Maturing a nanobody against a T9SS sorting domain, one mutant at a time

The target is the T9SS type A sorting domain-containing protein from Phaeodactylibacter sp., possibly one domain of a longer chain.

Target sequence: RHLTVAWAGAVPTGTGHFTLSNMQGQAVWSVTKPSAPEVPLQLPELLPGVYALRVEVEGQIWVERVVIK

Starting nanobody sequence: QVQLQESGGGLVQAGGSLRLSCAASGRTFSILFVGWFRKAPGKEREFVAAIIVRNGRTYYADSVKGRFAFSRDNAKNTVYLQMNSLKPEDTAVYYCVAHVSNMVVINSDDSYDYWGQGTQVTVSS

Modelled complex:
């Protein structure tokens, strides 16, 4: 499964840490990539379910729900 | 605080064209991303297209790339989706979506804050 993360304006500076967690809070996948206006993410095969994608760059944090079907 | 109204759906023969419109009202200054998702009977909701409001950059699902195109009228708070070369497989309810945070997962329906009520597109063979 492919996800694309994008920022609307100012791209956060620095290295981005992307973590996917299940609803029990367990990290099931993570990657470190340079910040960019858009960041493609290649997810492994995951069980269907609701996950949280946490993105951290220079202490700023974003969290979005991701549903794997 | 944001309302989205779709229009432009309808019945069209395969190979034909439609243009969908999404007009935004309310706190429209907060909208940073606009997109389209669609739901066909018996299928999961799927990503169609999105645009970043500030810079106009667009993203398309592979199934529509080359056939669908975004445009917009910033003065009217309206975006358009031009749908060309329509196929029966494009039959669905199309939903306009908007996101008000600086970051989005473009192709994830759960990432978008606001949803329109949908407009039916039916492509006959």
């Amino acid at each position: 499964r492919h996800l694309t993360v994008a920022w609307a304006g100012a791209v956060p500076t620095g290295t981005g840490h992307f973590t996917l967690s299940n609803m029990q809070g367990q990290a099931v996948w993570s990657v470190t990539k340079p910040s960019a206006p858009e960041v493609p993410l290649q997810l492994p095969e995951l069980l269907p379910g609701v996950y949280a994608l946490r993105v951290e760059v220079e202490g700023q944090i974003w969290v979005e729900r991701v549903v794997i079907k | 605080q944001v309302q989205l109204q779709e229009s432009g759906g309808g019945l069209v023969q395969a190979g034909g064209s439609l243009r969908l419109s999404c007009a935004a009202s309310g706190r429209t200054f907060s909208i940073l991303f606009v997109g389209w998702f669609r739901k066909a009977p018996g299928k999961e909701r799927e990503f169609v297209a999105a645009i970043i409001v500030r810079n106009g950059r667009t993203y398309y699902a592979d199934s529509v790339k080359g056939r669908f195109a975004f445009s917009r009228d910033n003065a009217k708070n309206t975006v358009y989706l031009q749908m060309n070369s329509l196929k029966p497989e494009d039959t669905a309810v199309y939903y306009c979506v908007a996101h008000v945070s600086n970051m989005v997962v473009i192709n994830s329906d759960d990432s978008y804050d606001y949803w329109g009520q949908g407009t039916q597109v039916t492509v006959s063979s």

Every structure and every ranking below was computed, and no binding experiment has tested any of them.

1. The first mutant carried two swaps in the long CDR3 loop, V104I and I106V (residues are counted sequentially along each chain). Predicted affinity was essentially unchanged, so the parent sequence stayed as it was. In the parent, the backbones of V104 and I106 hydrogen-bonded to the backbones of target A6 and T4, and both bonds survived. The I106 side chain had rested on A6; the shorter V106 rested on T4 instead. The likely reason for the tie is that all these side chains are greasy and similar in size, while the backbone did the pairing.

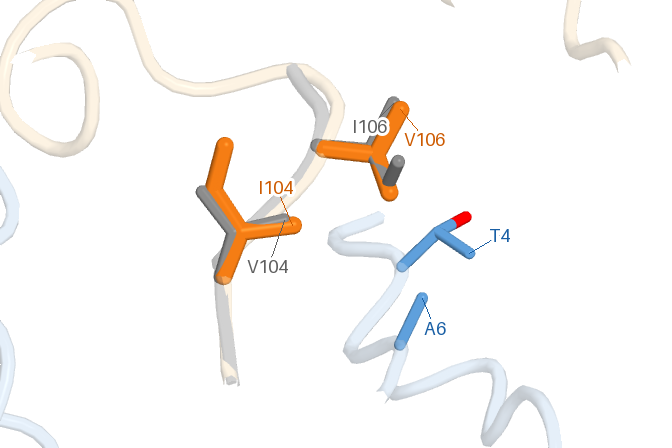
Close-up of V104I and I106V beside target T4 and A6, with the old side chains in gray, the new ones in orange and the target in blue. Dashes in these pictures mark polar contacts in a single prediction; a bond that most other predictions lack is treated as absent in the text.

2. The next mutant paired I52V in CDR2 with V104G in CDR3. It ranked level with the parent sequence, and neither swap was kept. V52 still touched target A8, as I52 had. G104 kept the backbone hydrogen bond to A6 despite having no side chain at all. That suggests the side chain at 104 contributed little, although a small effect from one swap could have hidden behind the other.

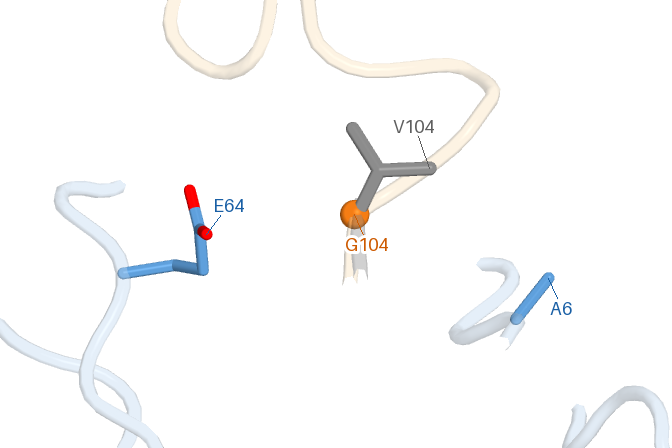
Close-up of V104G beside target A6 and E64.

3. L32W, a single swap in CDR1, came next. Predicted binding was no stronger and no weaker, and L32 stayed. The leucine had lain against target A8, and the much larger tryptophan did the same. Alanine offers only a small methyl group, which may be why extra aromatic surface brought no gain.

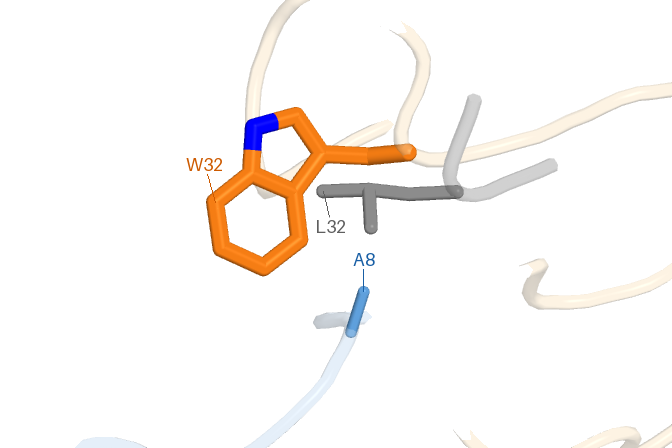
Close-up of L32W beside target A8.

4. This mutant combined L32M in CDR1 with S108M in CDR3. Again the predicted affinity held steady, and the parent sequence was retained. M32 kept the contact with A8. At 108, the small serine had only grazed target R65 and V66, whereas the methionine lay against L3 and V66. The added greasy contact did not show up in the ranking, and the contacts do not say why.

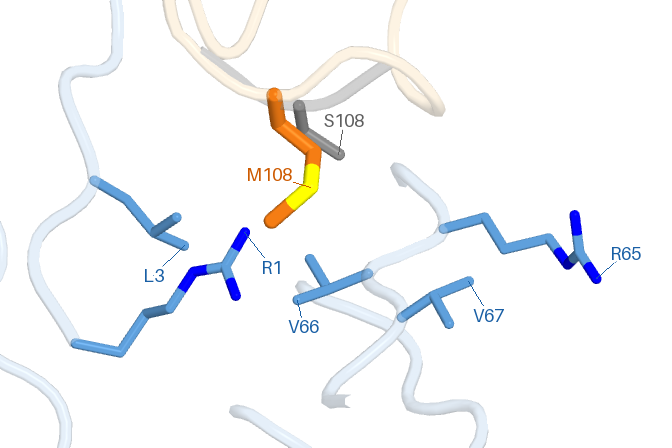
Close-up of S108M beside target R1, L3, R65, V66 and V67.

5. Two phenylalanines were tried together: R54F in CDR2 and N102F in CDR3. The mutant ranked about equal to the parent sequence, which carried on unaltered. R54 had rested on target G9, and F54 made only slight contact with A8. N102 had used its side chain to hydrogen-bond to the backbone of G9; F102 gave that up but spread over W7, A8, G9 and W62, keeping its own backbone bond to A8. Elsewhere, binder R45 came near target K69, positive beside positive. A plausible reading is that the gains and losses roughly cancelled.

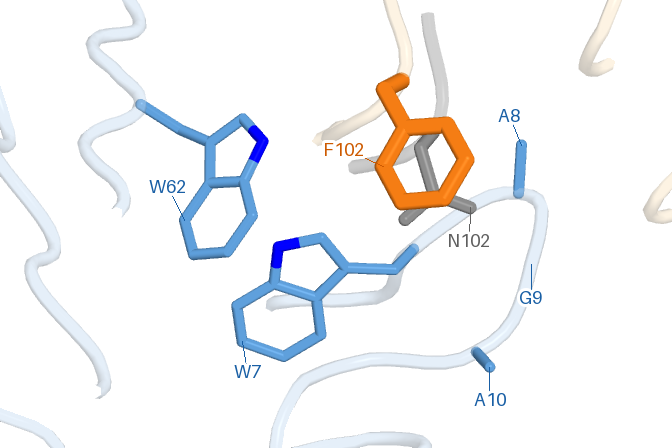
Close-up of N102F beside target W7, A8, G9, A10 and W62.

6. F33W in CDR1 and D109Y in CDR3 were swapped in together. Predicted binding was stronger, and both swaps entered the parent sequence. W33 covered the same target residues as F33 had: A6, W7 and A8. D109 had formed a salt bridge with K69, while Y109 had no steady contact. The salt bridge between binder D110 and target R65 was also lost, as was L32's contact with A8, but N102 now touched W7. The wider aromatic surface of W33 may have helped, yet the two swaps were never separated, so neither can claim the gain.

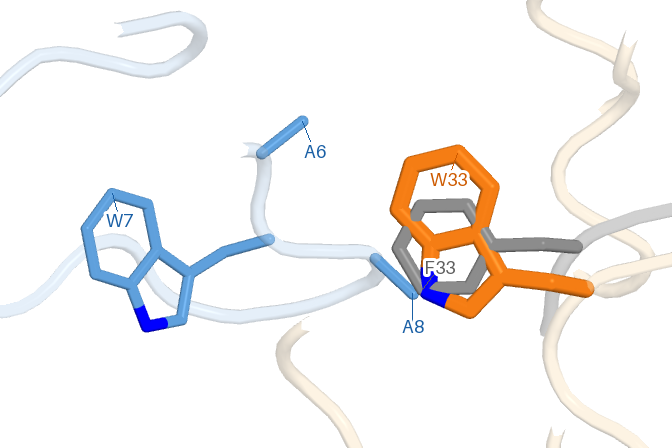
Close-up of F33W beside target A6, W7 and A8.

7. I106V returned, this time alone and in the new parent sequence. Its predicted affinity matched the parent's, and I106 was kept. The backbone hydrogen bond to target T4 held, while the side chain's contact moved from A6 to T4. Isoleucine and valine differ by one carbon, so a small effect is what the chemistry would lead one to expect.

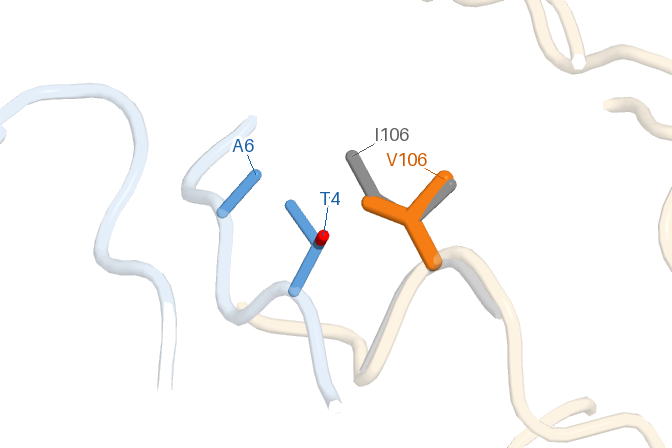
Close-up of I106V beside target T4 and A6.

8. Here Y59H in CDR2 was joined by D110M in CDR3. The pair left the ranking where it was, and neither was carried forward. H59 still hydrogen-bonded to target E38 and lay against it, as Y59 had. M110 kept D110's contacts with R65 and V67 and added V50, while Y109 settled on V67. The salt bridge between binder R57 and E38 disappeared. The extra greasy contact may have been offset by that lost charge pair, but this is only an inference.

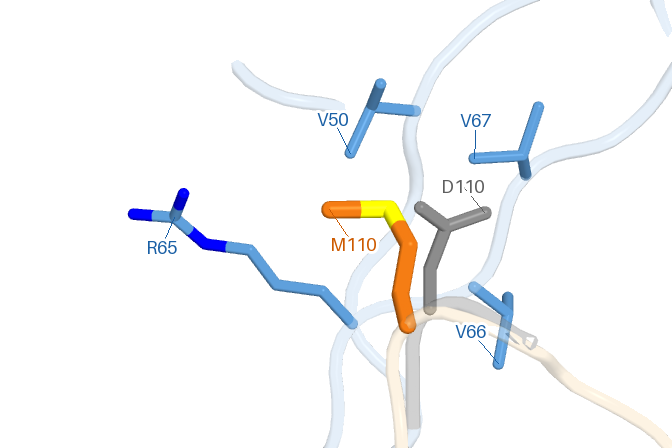
Close-up of D110M beside target V50, R65, V66 and V67.

9. D110G, also in CDR3, was tested by itself. Predicted affinity rose, and G110 joined the parent sequence. The aspartate had rested on target R65 and V67; the glycine scarcely met either. Around it, the S108 side chain gained a hydrogen bond to the backbone of R65, and Y109 lay against V67. With no side chain of its own, glycine may have let its neighbors settle closer. Because this swap stood alone, the predicted gain belongs to it.

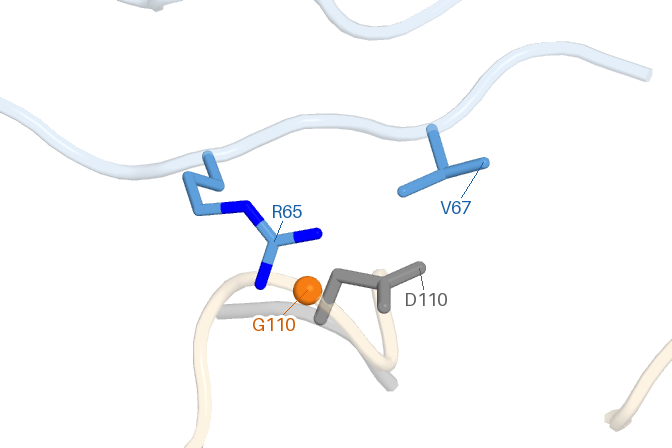
Close-up of D110G beside target R65 and V67.

10. This mutant put W33V in CDR1 alongside G110D, which restored the earlier aspartate in CDR3. It ranked lower, and the parent sequence was kept. V33 hardly reached A8, where W33 had covered A6, W7 and A8. D110 again lay against R65 and V67, but S108 lost its hydrogen bond to R65 and Y109 its contact with V67. L32, V104 and I106 each picked up a small contact in exchange. Valine's smaller surface and the returning side chain at 110 could both have contributed, and the pair cannot be untangled.

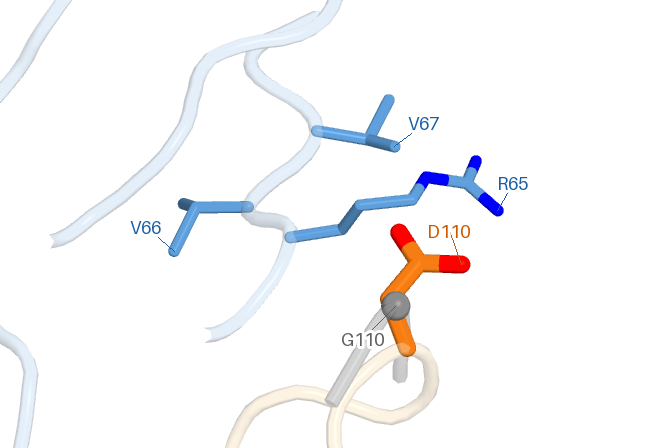
Close-up of G110D beside target R65, V66 and V67.

11. G110Q then tested a longer, uncharged side chain at the same CDR3 position. Predicted binding was weaker, and G110 stayed. Q110 did touch target R65 and V67, more than the glycine had managed. Yet Y109 lost V67, and the backbone hydrogen bond between S111 and R65 broke. Since glutamine carries no charge, bulk at 110 looks a likelier problem than charge.

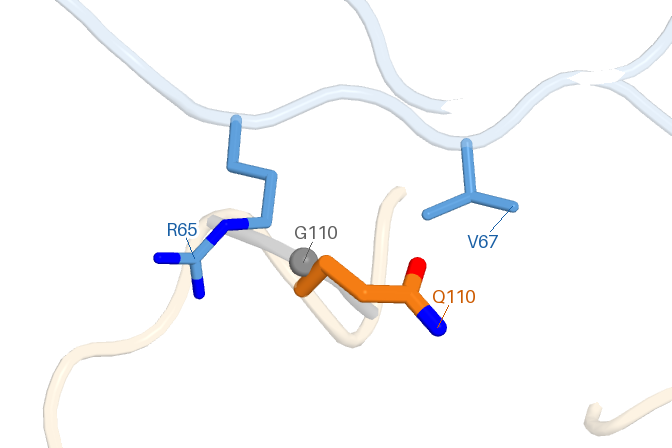
Close-up of G110Q beside target R65 and V67.

12. Y109W exchanged one CDR3 aromatic for another. The mutant ranked on a par with the parent sequence, and Y109 remained. Both side chains lay against target V67. Either flat ring can cover a valine, which fits the lack of change.

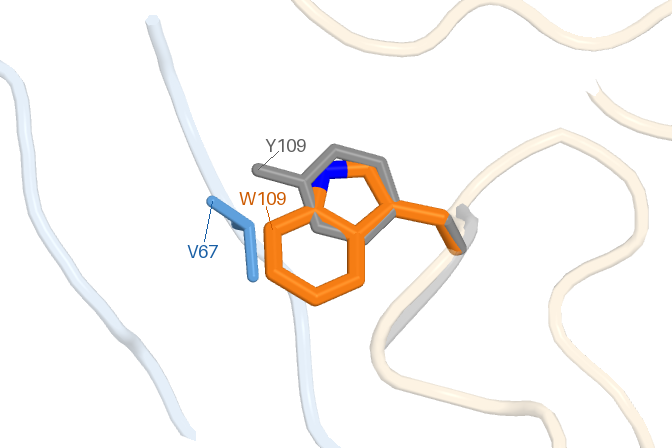
Close-up of Y109W beside target V67.

13. Two more CDR3 swaps were made together, V104L and S111E. Predicted affinity fell sharply, and both were dropped. L104 kept the backbone hydrogen bond to target A6. S111, by contrast, had hydrogen-bonded to E64 through its side chain and to R65 through its backbone; E111 lost both and lay against R65. S101 took up a hydrogen bond to E64, but S108 lost its own to R65. Placing an acid where serine had met the acidic E64 is a likely cause, though this pair alone does not prove it.

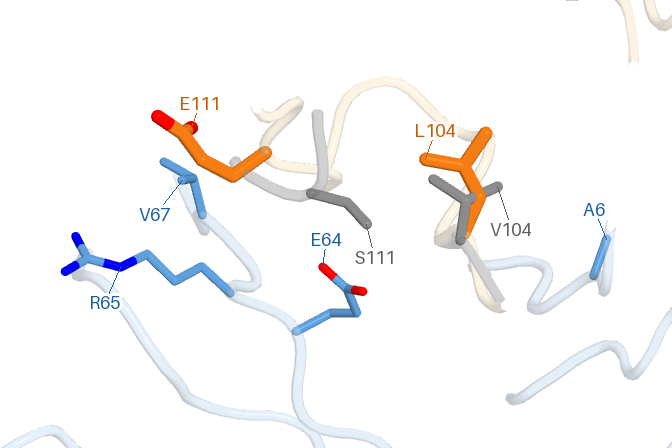
Close-up of V104L and S111E beside target A6, E64, R65 and V67.

14. V105L and Y109H, both in CDR3, formed the next mutant. Predicted affinity stayed flat, and the parent sequence went on unchanged. V105 had rested on target L3 and E64; L105 reached V5, L53 and E64. H109 kept the contact with V67. Two hydrogen bonds to R65, from the S108 side chain and the S111 backbone, were lost without a visible penalty. The larger greasy contact of L105 may have compensated.

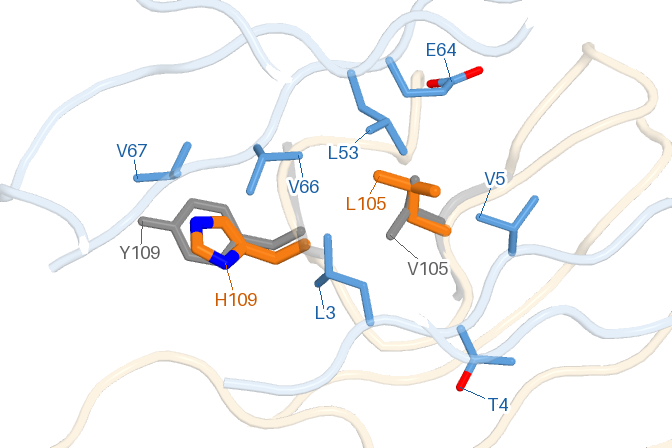
Close-up of V105L and Y109H beside target L3, T4, V5, L53, E64, V66 and V67.

15. R57K in CDR2 was combined with S108N in CDR3. This mutant ranked higher, and both swaps were carried forward. K57 preserved the salt bridge with target E38, as expected when one positive side chain replaces another. S108 had hydrogen-bonded to the backbone of R65; N108 bonded to the backbone of V67 instead and also touched V66. V105 lost its contact with E64. The new contacts at 108 are a reasonable explanation, but the two swaps were not tested apart.

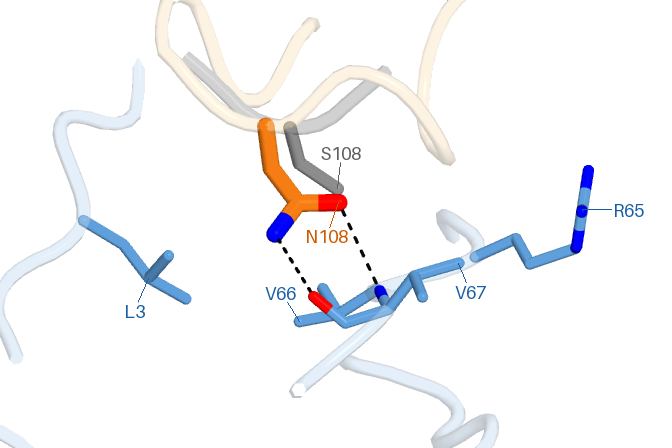
Close-up of S108N beside target L3, R65, V66 and V67.

16. Serine was placed at two positions, L32S in CDR1 and G110S in CDR3. Predicted binding was weaker, and neither swap was kept. Residue 32 only grazed A8 before and after. G110 had hydrogen-bonded to target R65 through its backbone; S110 did so through its side chain and also lay against R65. Meanwhile Y109 lost V67, the S111 backbone lost R65, and N108 shifted its hydrogen bond from V67 to R65. Even a small side chain at 110 may have disturbed the loop, although L32S was changed at the same time.

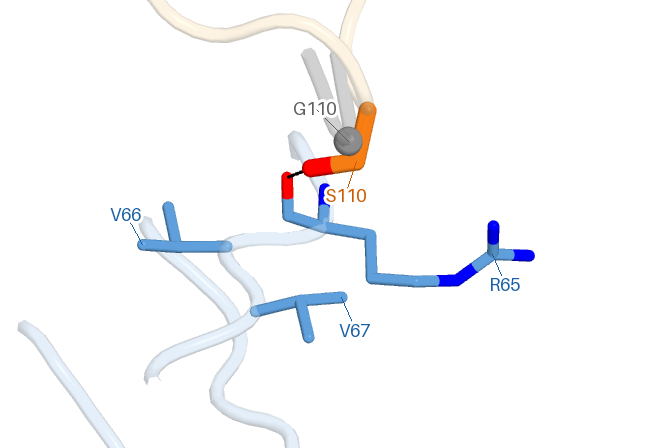
Close-up of G110S beside target R65, V66 and V67.

17. S111Y was a lone swap near the end of CDR3. It ranked far lower, and S111 was retained. The serine's hydrogen bond to target E64 and its backbone bond to R65 both vanished, while Y111 lay against R65 and V67. Farther away, binder E44 lost its salt bridge with R1, N107 its hydrogen bond to H2, and N108 its contact with V66. Tyrosine is probably too large for a spot that suited serine.

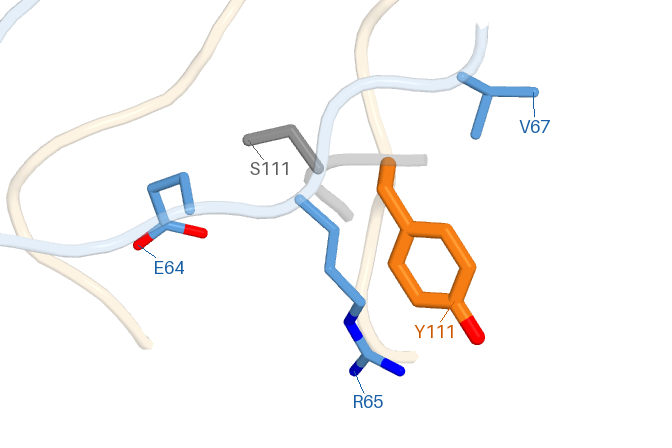
Close-up of S111Y beside target E64, R65 and V67.

18. M103D and N108W were introduced together in CDR3. Predicted affinity dropped steeply, and the parent sequence stood. M103 had been surrounded by target V5, W7, V55, W62 and E64, and N108 had met V66 and V67. The mutant could not be placed on the target with any confidence, so its new contacts cannot be read. Putting a charged aspartate into a largely greasy site, near the acidic E64, is a likely cause, but N108W may share the blame.

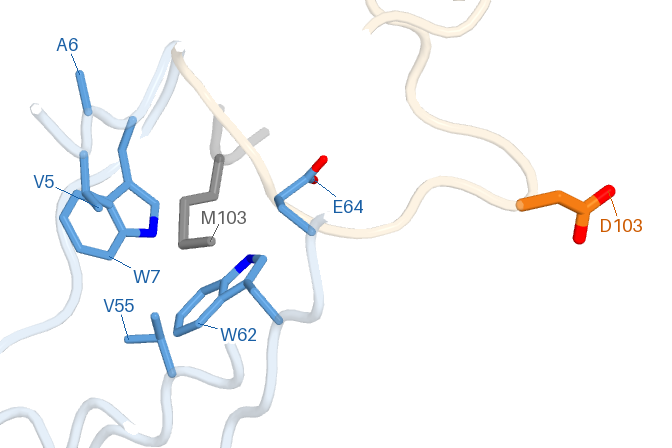
Close-up of M103D, laid onto the earlier design's pose, beside target V5, A6, W7, V55, W62 and E64.

19. N55I in CDR2 was the final swap. Predicted binding neither strengthened nor weakened, and N55 stayed. Asparagine and isoleucine alike just skimmed target A8. With so little contact at this position, a change of polarity had little to act on.

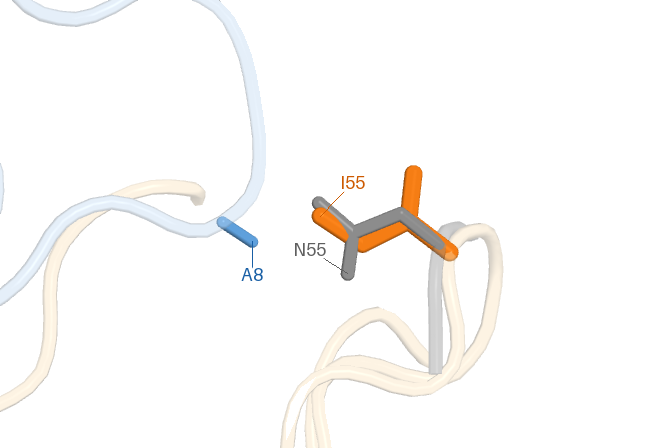
Close-up of N55I beside target A8.

The best-ranked design was therefore the parent sequence left by mutant 15, carrying F33W, R57K, S108N, D109Y and D110G. Its predicted binding was far stronger than that of the starting nanobody.

Final nanobody sequence: QVQLQESGGGLVQAGGSLRLSCAASGRTFSILWVGWFRKAPGKEREFVAAIIVRNGKTYYADSVKGRFAFSRDNAKNTVYLQMNSLKPEDTAVYYCVAHVSNMVVINNYGSYDYWGQGTQVTVSS

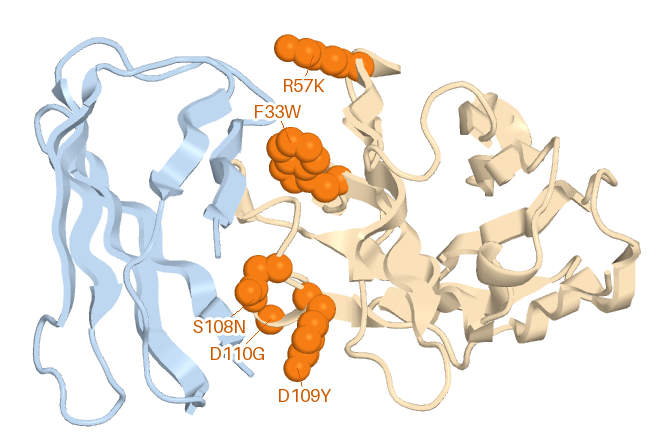
The whole final complex, with the target in pale blue, the binder in pale orange and the side chains that differ from the start as orange spheres.

What did this target want from a binder? The predictions favored a CDR3 that ran along the target's strands, with the backbones of V104 and I106 bonded to A6 and T4. Side chains at those two positions could vary among greasy types, and glycine was tolerated at 104. M103 sat among V5, W7, V55 and W62, where a greasy side chain suited the surroundings; an aspartate there is best avoided, though its one trial included a second swap.

The clearest lessons came from the end of the loop. Position 110 favored glycine: D110G helped alone, G110Q hurt alone, and aspartate and serine ranked lower in paired mutants. Position 111 favored the small, polar serine facing E64, since tyrosine alone was heavily penalized and glutamate fared as badly in a pair. At 109, tyrosine, tryptophan and probably histidine were interchangeable against V67. Asparagine at 108 appeared in a better-ranked pair, bonded to the V67 backbone, but its own share is unknown.

In CDR1, a broad aromatic at 33 matched A6, W7 and A8, with support only from paired swaps. In CDR2, a positive side chain at 57 suited the acidic E38, and lysine could stand in for arginine. Positions 32 and 55, beside the small A8, offered little to gain. More contact did not always mean a better ranking: Q110 and Y111 both touched the target, yet their neighbors lost hold and predicted affinity fell.